# Designing an antibody against a peptidase M15A C-terminal domain-containing protein

Our target is a peptidase M15A C-terminal domain-containing protein from a marine sediment metagenome.

Target sequence: MTYLEFCLAIRELQMSARFSVTSWWRSPERNKKVGGVGNSWHLCGRGLDVIPDTDEDRAEILRLAPILDLEVINEGDHLHLEPKK

Starting antibody Fv, with its heavy chain (HC) and light chain (LC) each numbered sequentially: VH: QVQLVQSGAEVKKPGSSVKVSCEASGVTFNNSSFSWVRQAPGQGLEWMGGIILIIGRINYAQKFQGRVTITADGLTSTVYMELSRLRSEDTAVYFCARIHFKSRGGRGEGDIWGQGTMVTVSA VL: DIQMTQSPSSLSASVGDRVTITCRASQSVIIALNWYQQKPGKAPSLLIFSGSKRASGVPSRFSGSGSGTDFTLTISSLQPEDFATYYCQQQYYRPYTFGQGTKVEIK

A model of the two together, with the target as the first chain:
Amino acid sequence: MTYLEFCLAIRELQMSARFSVTSWWRSPERNKKVGGVGNSWHLCGRGLDVIPDTDEDRAEILRLAPILDLEVINEGDHLHLEPKK
Amino acid sequence: QVQLVQSGAEVKKPGSSVKVSCEASGVTFNNSSFSWVRQAPGQGLEWMGGIILIIGRINYAQKFQGRVTITADGLTSTVYMELSRLRSEDTAVYFCARIHFKSRGGRGEGDIWGQGTMVTVSA
Amino acid sequence: DIQMTQSPSSLSASVGDRVTITCRASQSVIIALNWYQQKPGKAPSLLIFSGSKRASGVPSRFSGSGSGTDFTLTISSLQPEDFATYYCQQQYYRPYTFGQGTKVEIK
Repeated sequence: MTYLEFCLAIRELQMSARFSVTSWWRSPERNKKVGGVGNSWHLCGRGLDVIPDTDEDRAEILRLAPILDLEVINEGDHLHLEPKK
Repeated sequence: QVQLVQSGAEVKKPGSSVKVSCEASGVTFNNSSFSWVRQAPGQGLEWMGGIILIIGRINYAQKFQGRVTITADGLTSTVYMELSRLRSEDTAVYFCARIHFKSRGGRGEGDIWGQGTMVTVSA
Repeated sequence: DIQMTQSPSSLSASVGDRVTITCRASQSVIIALNWYQQKPGKAPSLLIFSGSKRASGVPSRFSGSGSGTDFTLTISSLQPEDFATYYCQQQYYRPYTFGQGTKVEIK
């Protein structure tokens, strides 16, 4: 999945669910500080951490992200979105 | 109103190819995602692949990789599935299905399915 | 591939009965689980998406529950038009696999 495809997928997701972005592009230094892997999708702007506005918004992200070729990872108080393998 | 209309039934010989069409009407075609699902007589449902028109990506089930090709024509709002090197076990009804997406402030309905296309493979 | 196992494979029931069908995924699909009804000679029809949400026009006697690996479809009071085959499908991991189906027949 290219950067453009990721952005289009996120735009479609944003048109269907409300959420706030808490992390997107990371510098290598920030990624190391937060314990990110060396090949983190955040390092190329194709990793996105979000907090859904409501439980309904969370459910919609969980439904649509896989259909848009995104992986969804529950990291506790937020969801992490990245390209599917 | 959204409708998916598929091409008619086909009888094919082993080793040939079939191309099934699925024409969408009633919504913006490019904001859709489509799947192809087949059902052999008396059997369950099998996902074959899909096309995500919004982002321009196509995915195939590993089982069909190399034999199935999914394409789309935005001018006619039509999705195609072509299955090559047909075998008798490919005898099935082939369905197209559209995955619904909603815009913010609106909520669309569930999946829409075509009527199905019977493909019979016999010598 | 994610295996989807439905139970039972078939059942016989009377009008007015409460019917419960279960679906188990071989891995967590979170909530990405759909239920379909299919009548002979027809395309499948979506009943439930996201594990528990009714599709538009689906009667309230149909309900879905569950998350992760274990999901349930319940028909609270079976009607004559509900005799059909029911399929679950996960839409999280490609290929988007279906359960083997549950045939609901008239007793």

Every structure and outcome you will see comes from computation, and none has been confirmed by experiment.

## The heavy-chain loops and the target's N-terminal helix

We begin with HC Arg57Thr and HC Lys102Pro. The predicted consequence is greatly weakened binding. HC Arg57 lies against target Met1 and forms salt bridges with target Glu5 and Asp69, while HC Lys102 makes a backbone hydrogen bond to target Ser16. Threonine has neither arginine's reach nor its charge, and proline restricts the backbone. The model cannot place this variant reliably, and we cannot divide the blame. We keep the starting sequence as the parent.

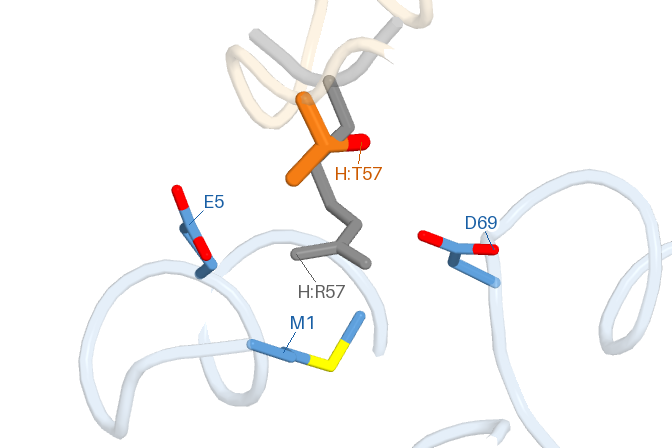
HC Arg57Thr beside target Met1, Glu5 and Asp69, with the old side chain gray, the new one orange and target residues blue, as in all the close-ups. Only one of the repeated predictions is pictured each time, with dashes for its possible hydrogen bonds; some don't hold up in repeat predictions, and the text doesn't count them.

HC Arg104Leu with LC Tyr92Leu, compared with the parent sequence, produces equivalent predicted binding. Position 104, in CDR-H3, loses its backbone hydrogen bond to target Met15 and its packing on target Arg18. LC Tyr92 touches target Pro66 and hydrogen-bonds to target Glu71, Val72 and Lys84, but leucine keeps only the backbone bond to Lys84. These losses do not explain a tie, and neither edit is kept.

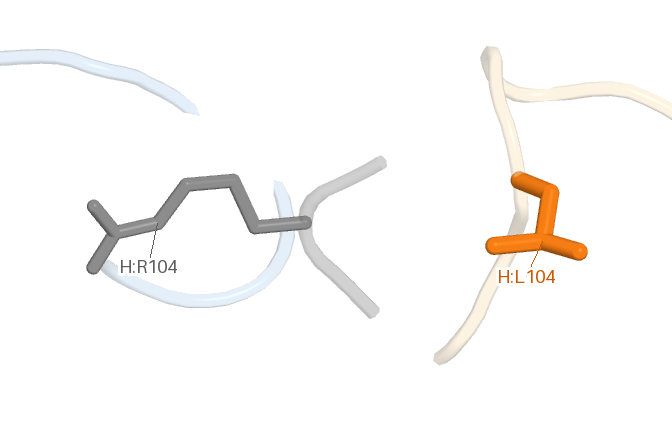
HC Arg104Leu, with the old binder laid onto the new pose and no target residue close enough to draw.

Against the parent sequence, HC Arg104Lys likely ties on predicted binding. The lysine gives up arginine's contacts and sits near the like charge of target Arg18, while HC Phe101 slips off target Glu12. Arginine seems dispensable here, but the parent stays.

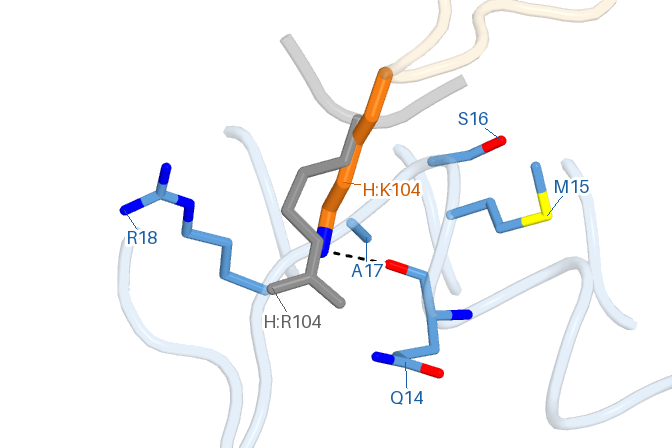
HC Arg104Lys with target Gln14, Met15, Ser16, Ala17 and Arg18.

If I had to sum up the prediction for HC Ile55Pro in a word, it'd be worse. The isoleucine, in CDR-H2, covers target Leu8 and Ala9, a nonpolar patch on the helix. The variant has no dependable pose, but proline plausibly reaches less far and bends the loop. We drop it.

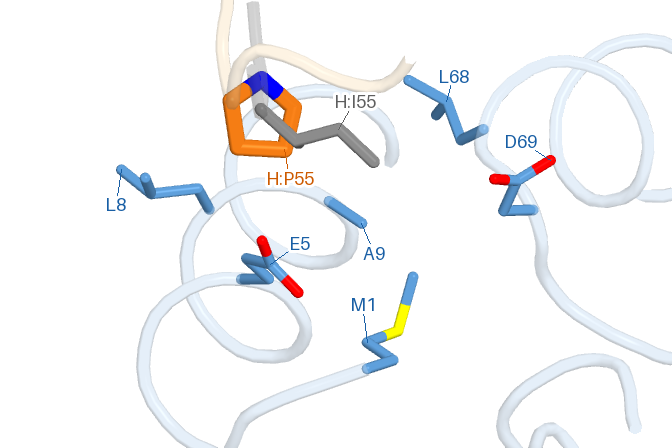
HC Ile55Pro laid onto the earlier design's pose, with target Met1, Glu5, Leu8, Ala9, Leu68 and Asp69.

## Around target Ile67, Asp69 and Arg63

Next come HC Ser33Asp and HC Ile99Val, and the predicted consequence is weakened binding. HC Ser33 grazes target Ile67, and HC Ile99 rests on it. The pose becomes uncertain, so I can only infer that a charge beside this greasy residue, a shorter side chain over it, or both are costly. The parent stands.

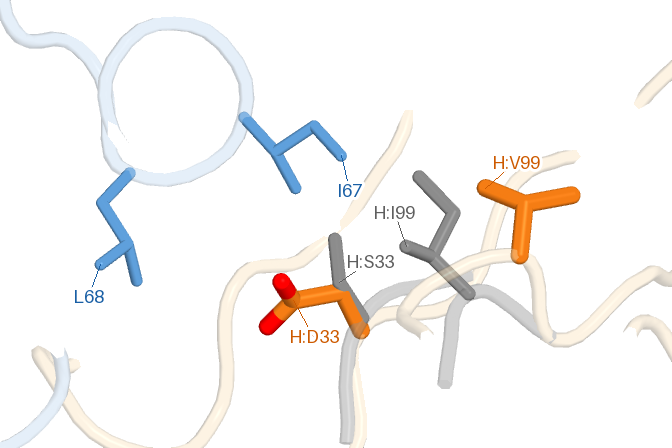
HC Ile99Val and HC Ser33Asp with target Ile67 and Leu68.

HC Arg57Met with HC Ser103Pro produces much looser predicted binding than the parent sequence, and is discarded. Methionine is long but cannot form salt bridges with target Glu5 and Asp69. HC Ser103 only brushes target Met15 and Ser16. Again there is no reliable pose. Both replacements of HC Arg57 fare badly, which suggests its charge matters, though each comes with a new proline in CDR-H3.

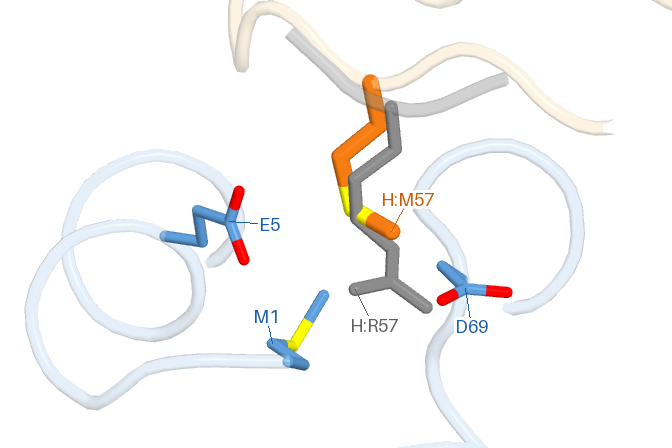
HC Arg57Met with target Met1, Glu5 and Asp69.

Against the parent sequence, HC Ile55Leu with HC Arg104Pro likely wins on predicted binding. Leucine keeps target Leu8 and Ala9 and adds target Glu5 and Leu68, perhaps because it branches farther from the backbone. HC Pro104 leaves target Met15 and Arg18 to lie against target Arg63, and HC Phe101 gains a backbone hydrogen bond to that same arginine. Either edit could be responsible, and both enter the new parent sequence.

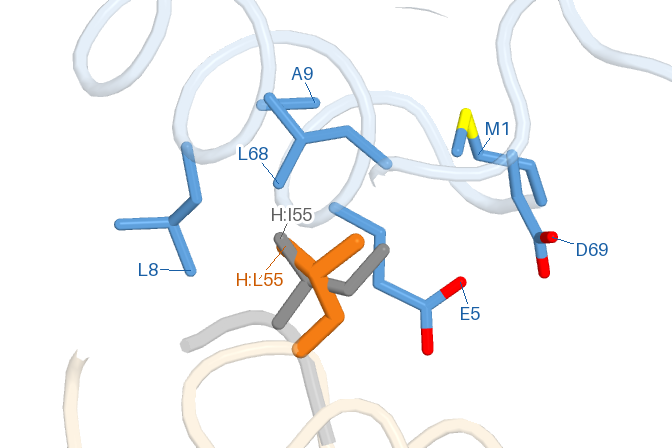
HC Ile55Leu with target Met1, Glu5, Leu8, Ala9, Leu68 and Asp69.

## The light chain and the target's central helix

For LC Ser50Lys with LC Gln91Trp, the prediction in brief is far worse. LC Ser50 just reaches target Arg63, and LC Gln91 sits against target Ile67. Lysine could repel the arginine, and tryptophan could crowd the isoleucine, but without a trustworthy pose these remain guesses. Neither edit stays.

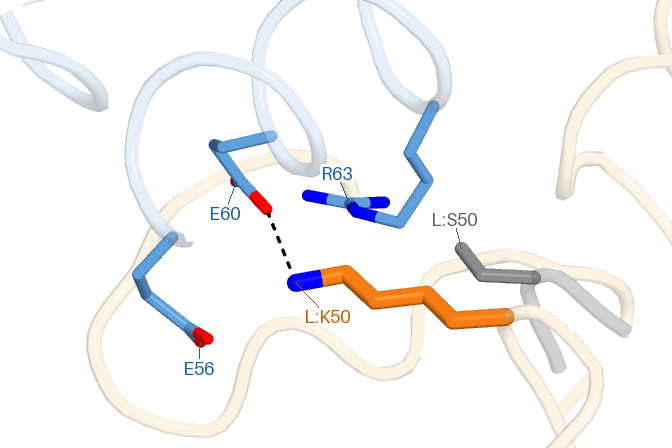
LC Ser50Lys with target Glu56, Glu60 and Arg63.

Now take HC Lys102Pro with LC Tyr96Trp. The predicted consequence is strengthened binding. LC Tyr96 hydrogen-bonds to the backbone of target Pro66, and tryptophan trades that bond for packing on target Ile67, a natural partner for a broad aromatic ring. HC position 102 goes from grazing target Arg63 to grazing target Ser16 and Glu60 as well. Elsewhere, LC Lys53 gains a salt bridge with target Glu56, and HC Leu55 loses target Leu68.

We carry both edits forward without knowing their shares. Notice that HC Lys102Pro also appeared in our first design. Its acceptability here points toward HC Arg57Thr as the trouble there, although the surrounding sequence has changed.

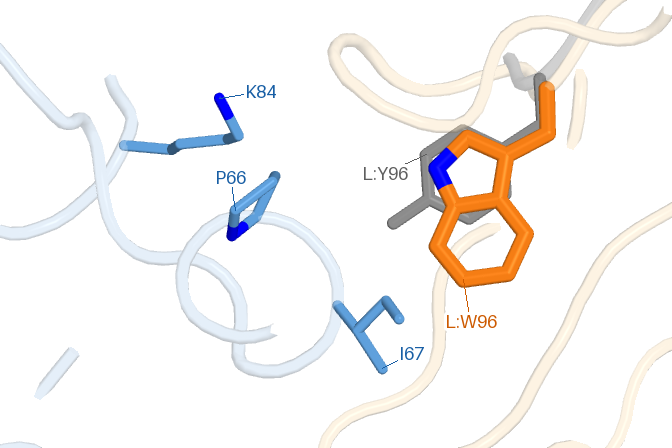
LC Tyr96Trp with target Pro66, Ile67 and Lys84.

HC Ile99Phe, compared with the parent sequence, produces looser predicted binding. Phenylalanine fails to hold isoleucine's contact with target Ile67. HC Leu55 regains target Leu68, but the hydrogen bonds from HC Phe101 to target Arg63 and from LC Arg94 to the target Ile67 backbone disappear. With valine also in a losing design, I infer that this site needs a particular shape as well as hydrophobicity. Isoleucine stays.

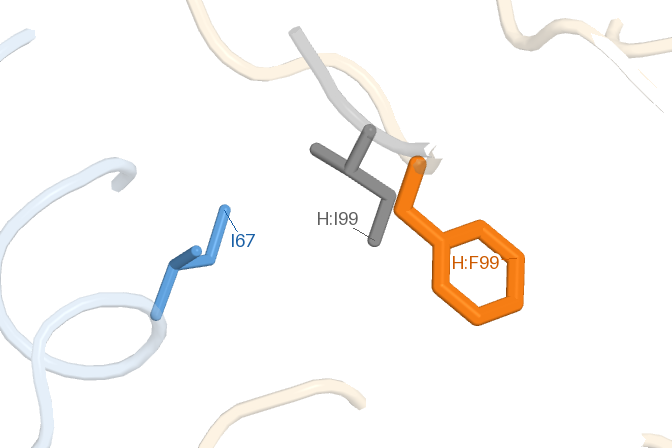
HC Ile99Phe with target Ile67.

## CDR-L3 and target Asp69 and Glu71

Against the parent sequence, LC Arg94Lys likely wins on predicted binding. Lysine keeps the salt bridge with target Asp69 but drops the hydrogen bond to the target Ile67 backbone. HC Asn59 also loses its bond to target Asp69, and LC Lys53 its bridge to target Glu56. The contacts therefore do not explain the gain, though a slimmer cation may fit more easily. This design becomes the parent.

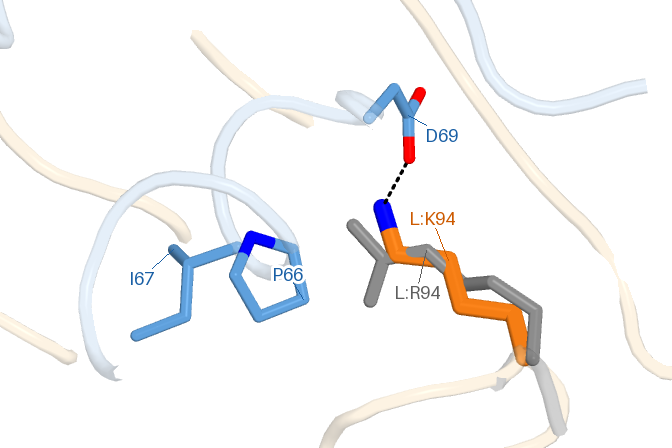
LC Arg94Lys with target Pro66, Ile67 and Asp69.

In a word, the prediction for LC Tyr92Asn is neutral. Like leucine earlier, asparagine keeps only the backbone bond to target Lys84. LC Tyr93 now settles against target Glu71 and Lys84, and HC Pro102 against target Ser16, perhaps compensating. HC Phe101 loses target Glu12 and its bond to target Arg63. We keep tyrosine, though its many contacts appear replaceable.

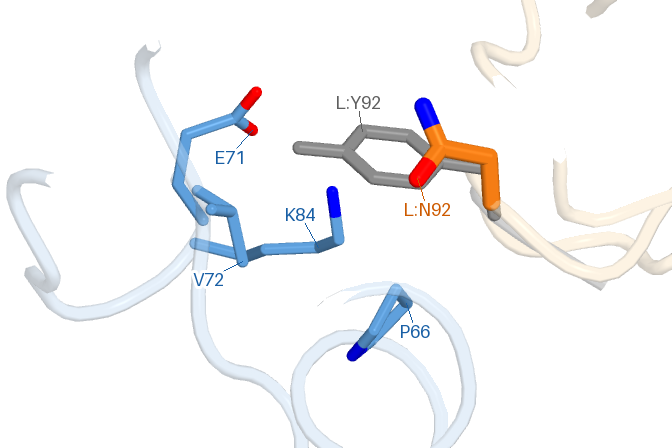
LC Tyr92Asn with target Pro66, Glu71, Val72 and Lys84.

## The flanks of the two helices

We turn to HC Ile54Val with HC His100Glu, where the predicted consequence is preserved binding. Valine still rests on target Glu12. Histidine only skims target Arg63, and glutamate, despite its opposite charge to arginine, finds no lasting partner. HC Leu55, Pro102 and Pro104 pick up target Leu68, Ser16 and Met15 respectively, while HC Phe101 loses its bond to target Arg63. The parent is unchanged.

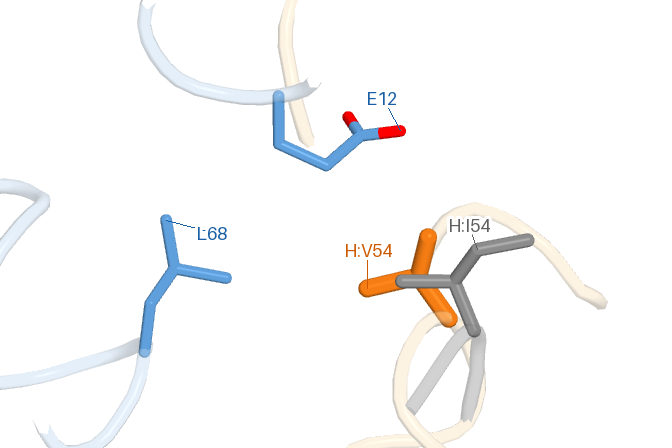
HC Ile54Val with target Glu12 and Leu68.

HC Arg107Ser with LC Ser50Arg produces looser predicted binding than the parent sequence. This is surprising, because LC Arg50 forms salt bridges with target Glu56 and Glu60 and packs against target Ala59 and Arg63. LC Tyr92 also gains packing on target Val72, while HC position 107 loses only faint contact with target Met15 and Ser16. Perhaps burying a cation near target Arg63 is costly, which would fit the earlier lysine too, but neither edit is tested alone. We discard the pair.

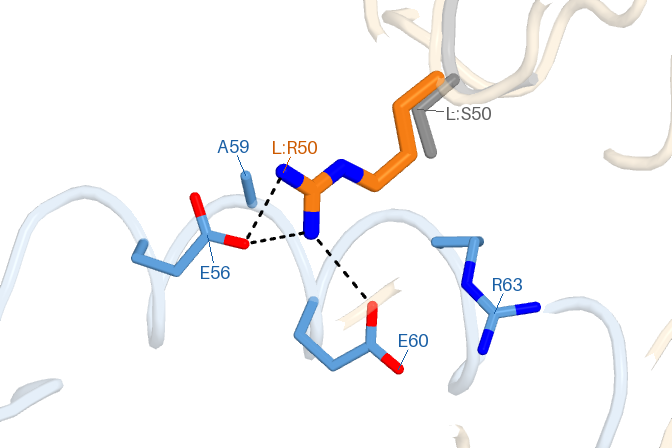
LC Ser50Arg with target Glu56, Ala59, Glu60 and Arg63.

Against the parent sequence, HC Pro102Val with HC Ser103Asn likely ties on predicted binding. Valine stays at the fringe, just reaching target Arg63. HC Ser103 makes a backbone hydrogen bond to target Glu60, and asparagine also bonds to that glutamate. One polar contact seems to substitute for another, and the parent remains.

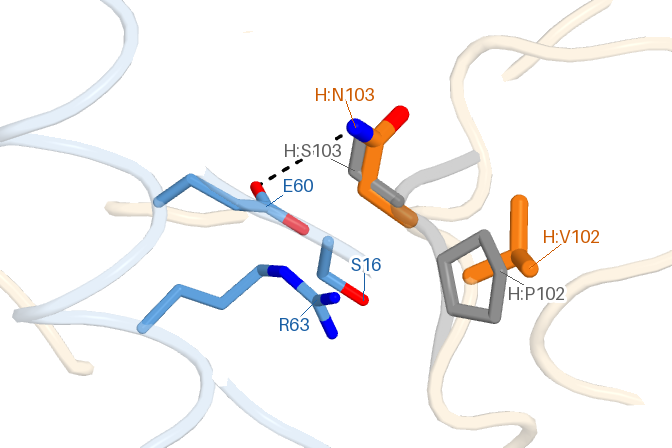
HC Ser103Asn and HC Pro102Val with target Ser16, Glu60 and Arg63.

My one-word summary of the prediction for HC Ile54Asn with HC Ser103Lys is neutral. Asparagine keeps the packing on target Glu12 and adds a hydrogen bond. Lysine leaves target Glu60 and only brushes target Met15 and Ser16. HC Pro102 and Pro104 engage target Ser16 and Met15 respectively, and LC Tyr92 packs on target Val72, but HC Phe101 loses its bond to target Arg63. Gains and losses may cancel, and neither edit is adopted.

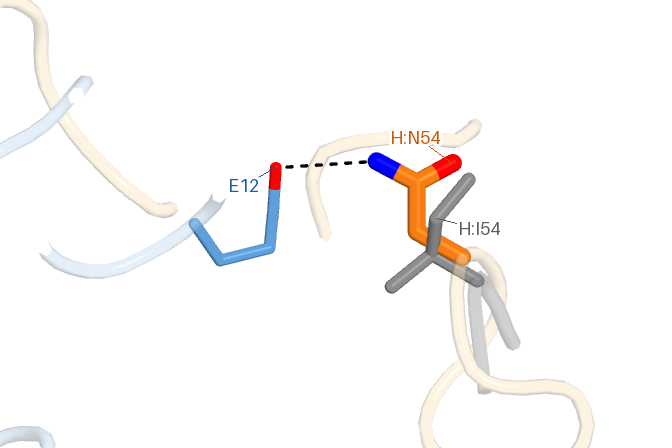
HC Ile54Asn with target Glu12.

Consider LC Ile30Glu. The predicted consequence is weakened binding. This CDR-L1 isoleucine covers target Leu62, and glutamate makes no stable contact, presumably because a carboxylate prefers water to a leucine surface. HC Phe101 also loses its bond to target Arg63, and LC Tyr92 its packing on target Glu71. We keep isoleucine.

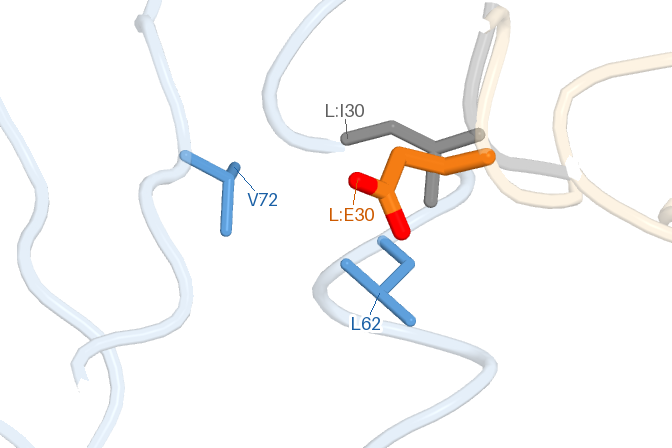
LC Ile30Glu with target Leu62 and Val72.

## The interface as a whole

The best design carries HC Ile55Leu, HC Lys102Pro, HC Arg104Pro, LC Arg94Lys and LC Tyr96Trp. It is predicted to bind far better than the starting antibody, with moderate confidence in the modelled interface.

Its sequence is: VH: QVQLVQSGAEVKKPGSSVKVSCEASGVTFNNSSFSWVRQAPGQGLEWMGGIILILGRINYAQKFQGRVTITADGLTSTVYMELSRLRSEDTAVYFCARIHFPSPGGRGEGDIWGQGTMVTVSA VL: DIQMTQSPSSLSASVGDRVTITCRASQSVIIALNWYQQKPGKAPSLLIFSGSKRASGVPSRFSGSGSGTDFTLTISSLQPEDFATYYCQQQYYKPWTFGQGTKVEIK

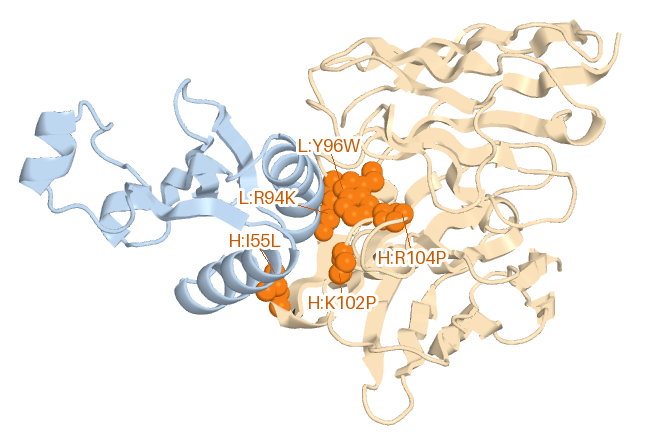
The whole final complex, with the target pale blue, the binder pale orange and side chains that differ from the start as orange spheres.

So what does this target want? The predictions favor well-fitted nonpolar side chains over its helices: leucine at HC 55 on target Leu8 and Ala9, isoleucine at LC 30 on target Leu62, and tryptophan at LC 96 and isoleucine at HC 99 near target Ile67. The leucine and tryptophan each arrive with a CDR-H3 proline, so their credit is shared. HC Phe101 spans target Glu12, Leu64, Ile67 and Leu68, while HC Ile52, LC Ile31 and LC Phe49 add further packing, though none of these is tested by an edit.

The predictions also favor positive charge around target Asp69, with arginine at HC 57, also reaching target Glu5, and lysine at LC 94. HC 54, HC 102 to 104 and LC 92 look more permissive.

They argue against proline at HC 55, phenylalanine at HC 99 and glutamate at LC 30. On the weaker evidence of paired edits, they also discourage removing the charge at HC 57, adding a cation at LC 50, and putting extra charge or bulk beside target Ile67.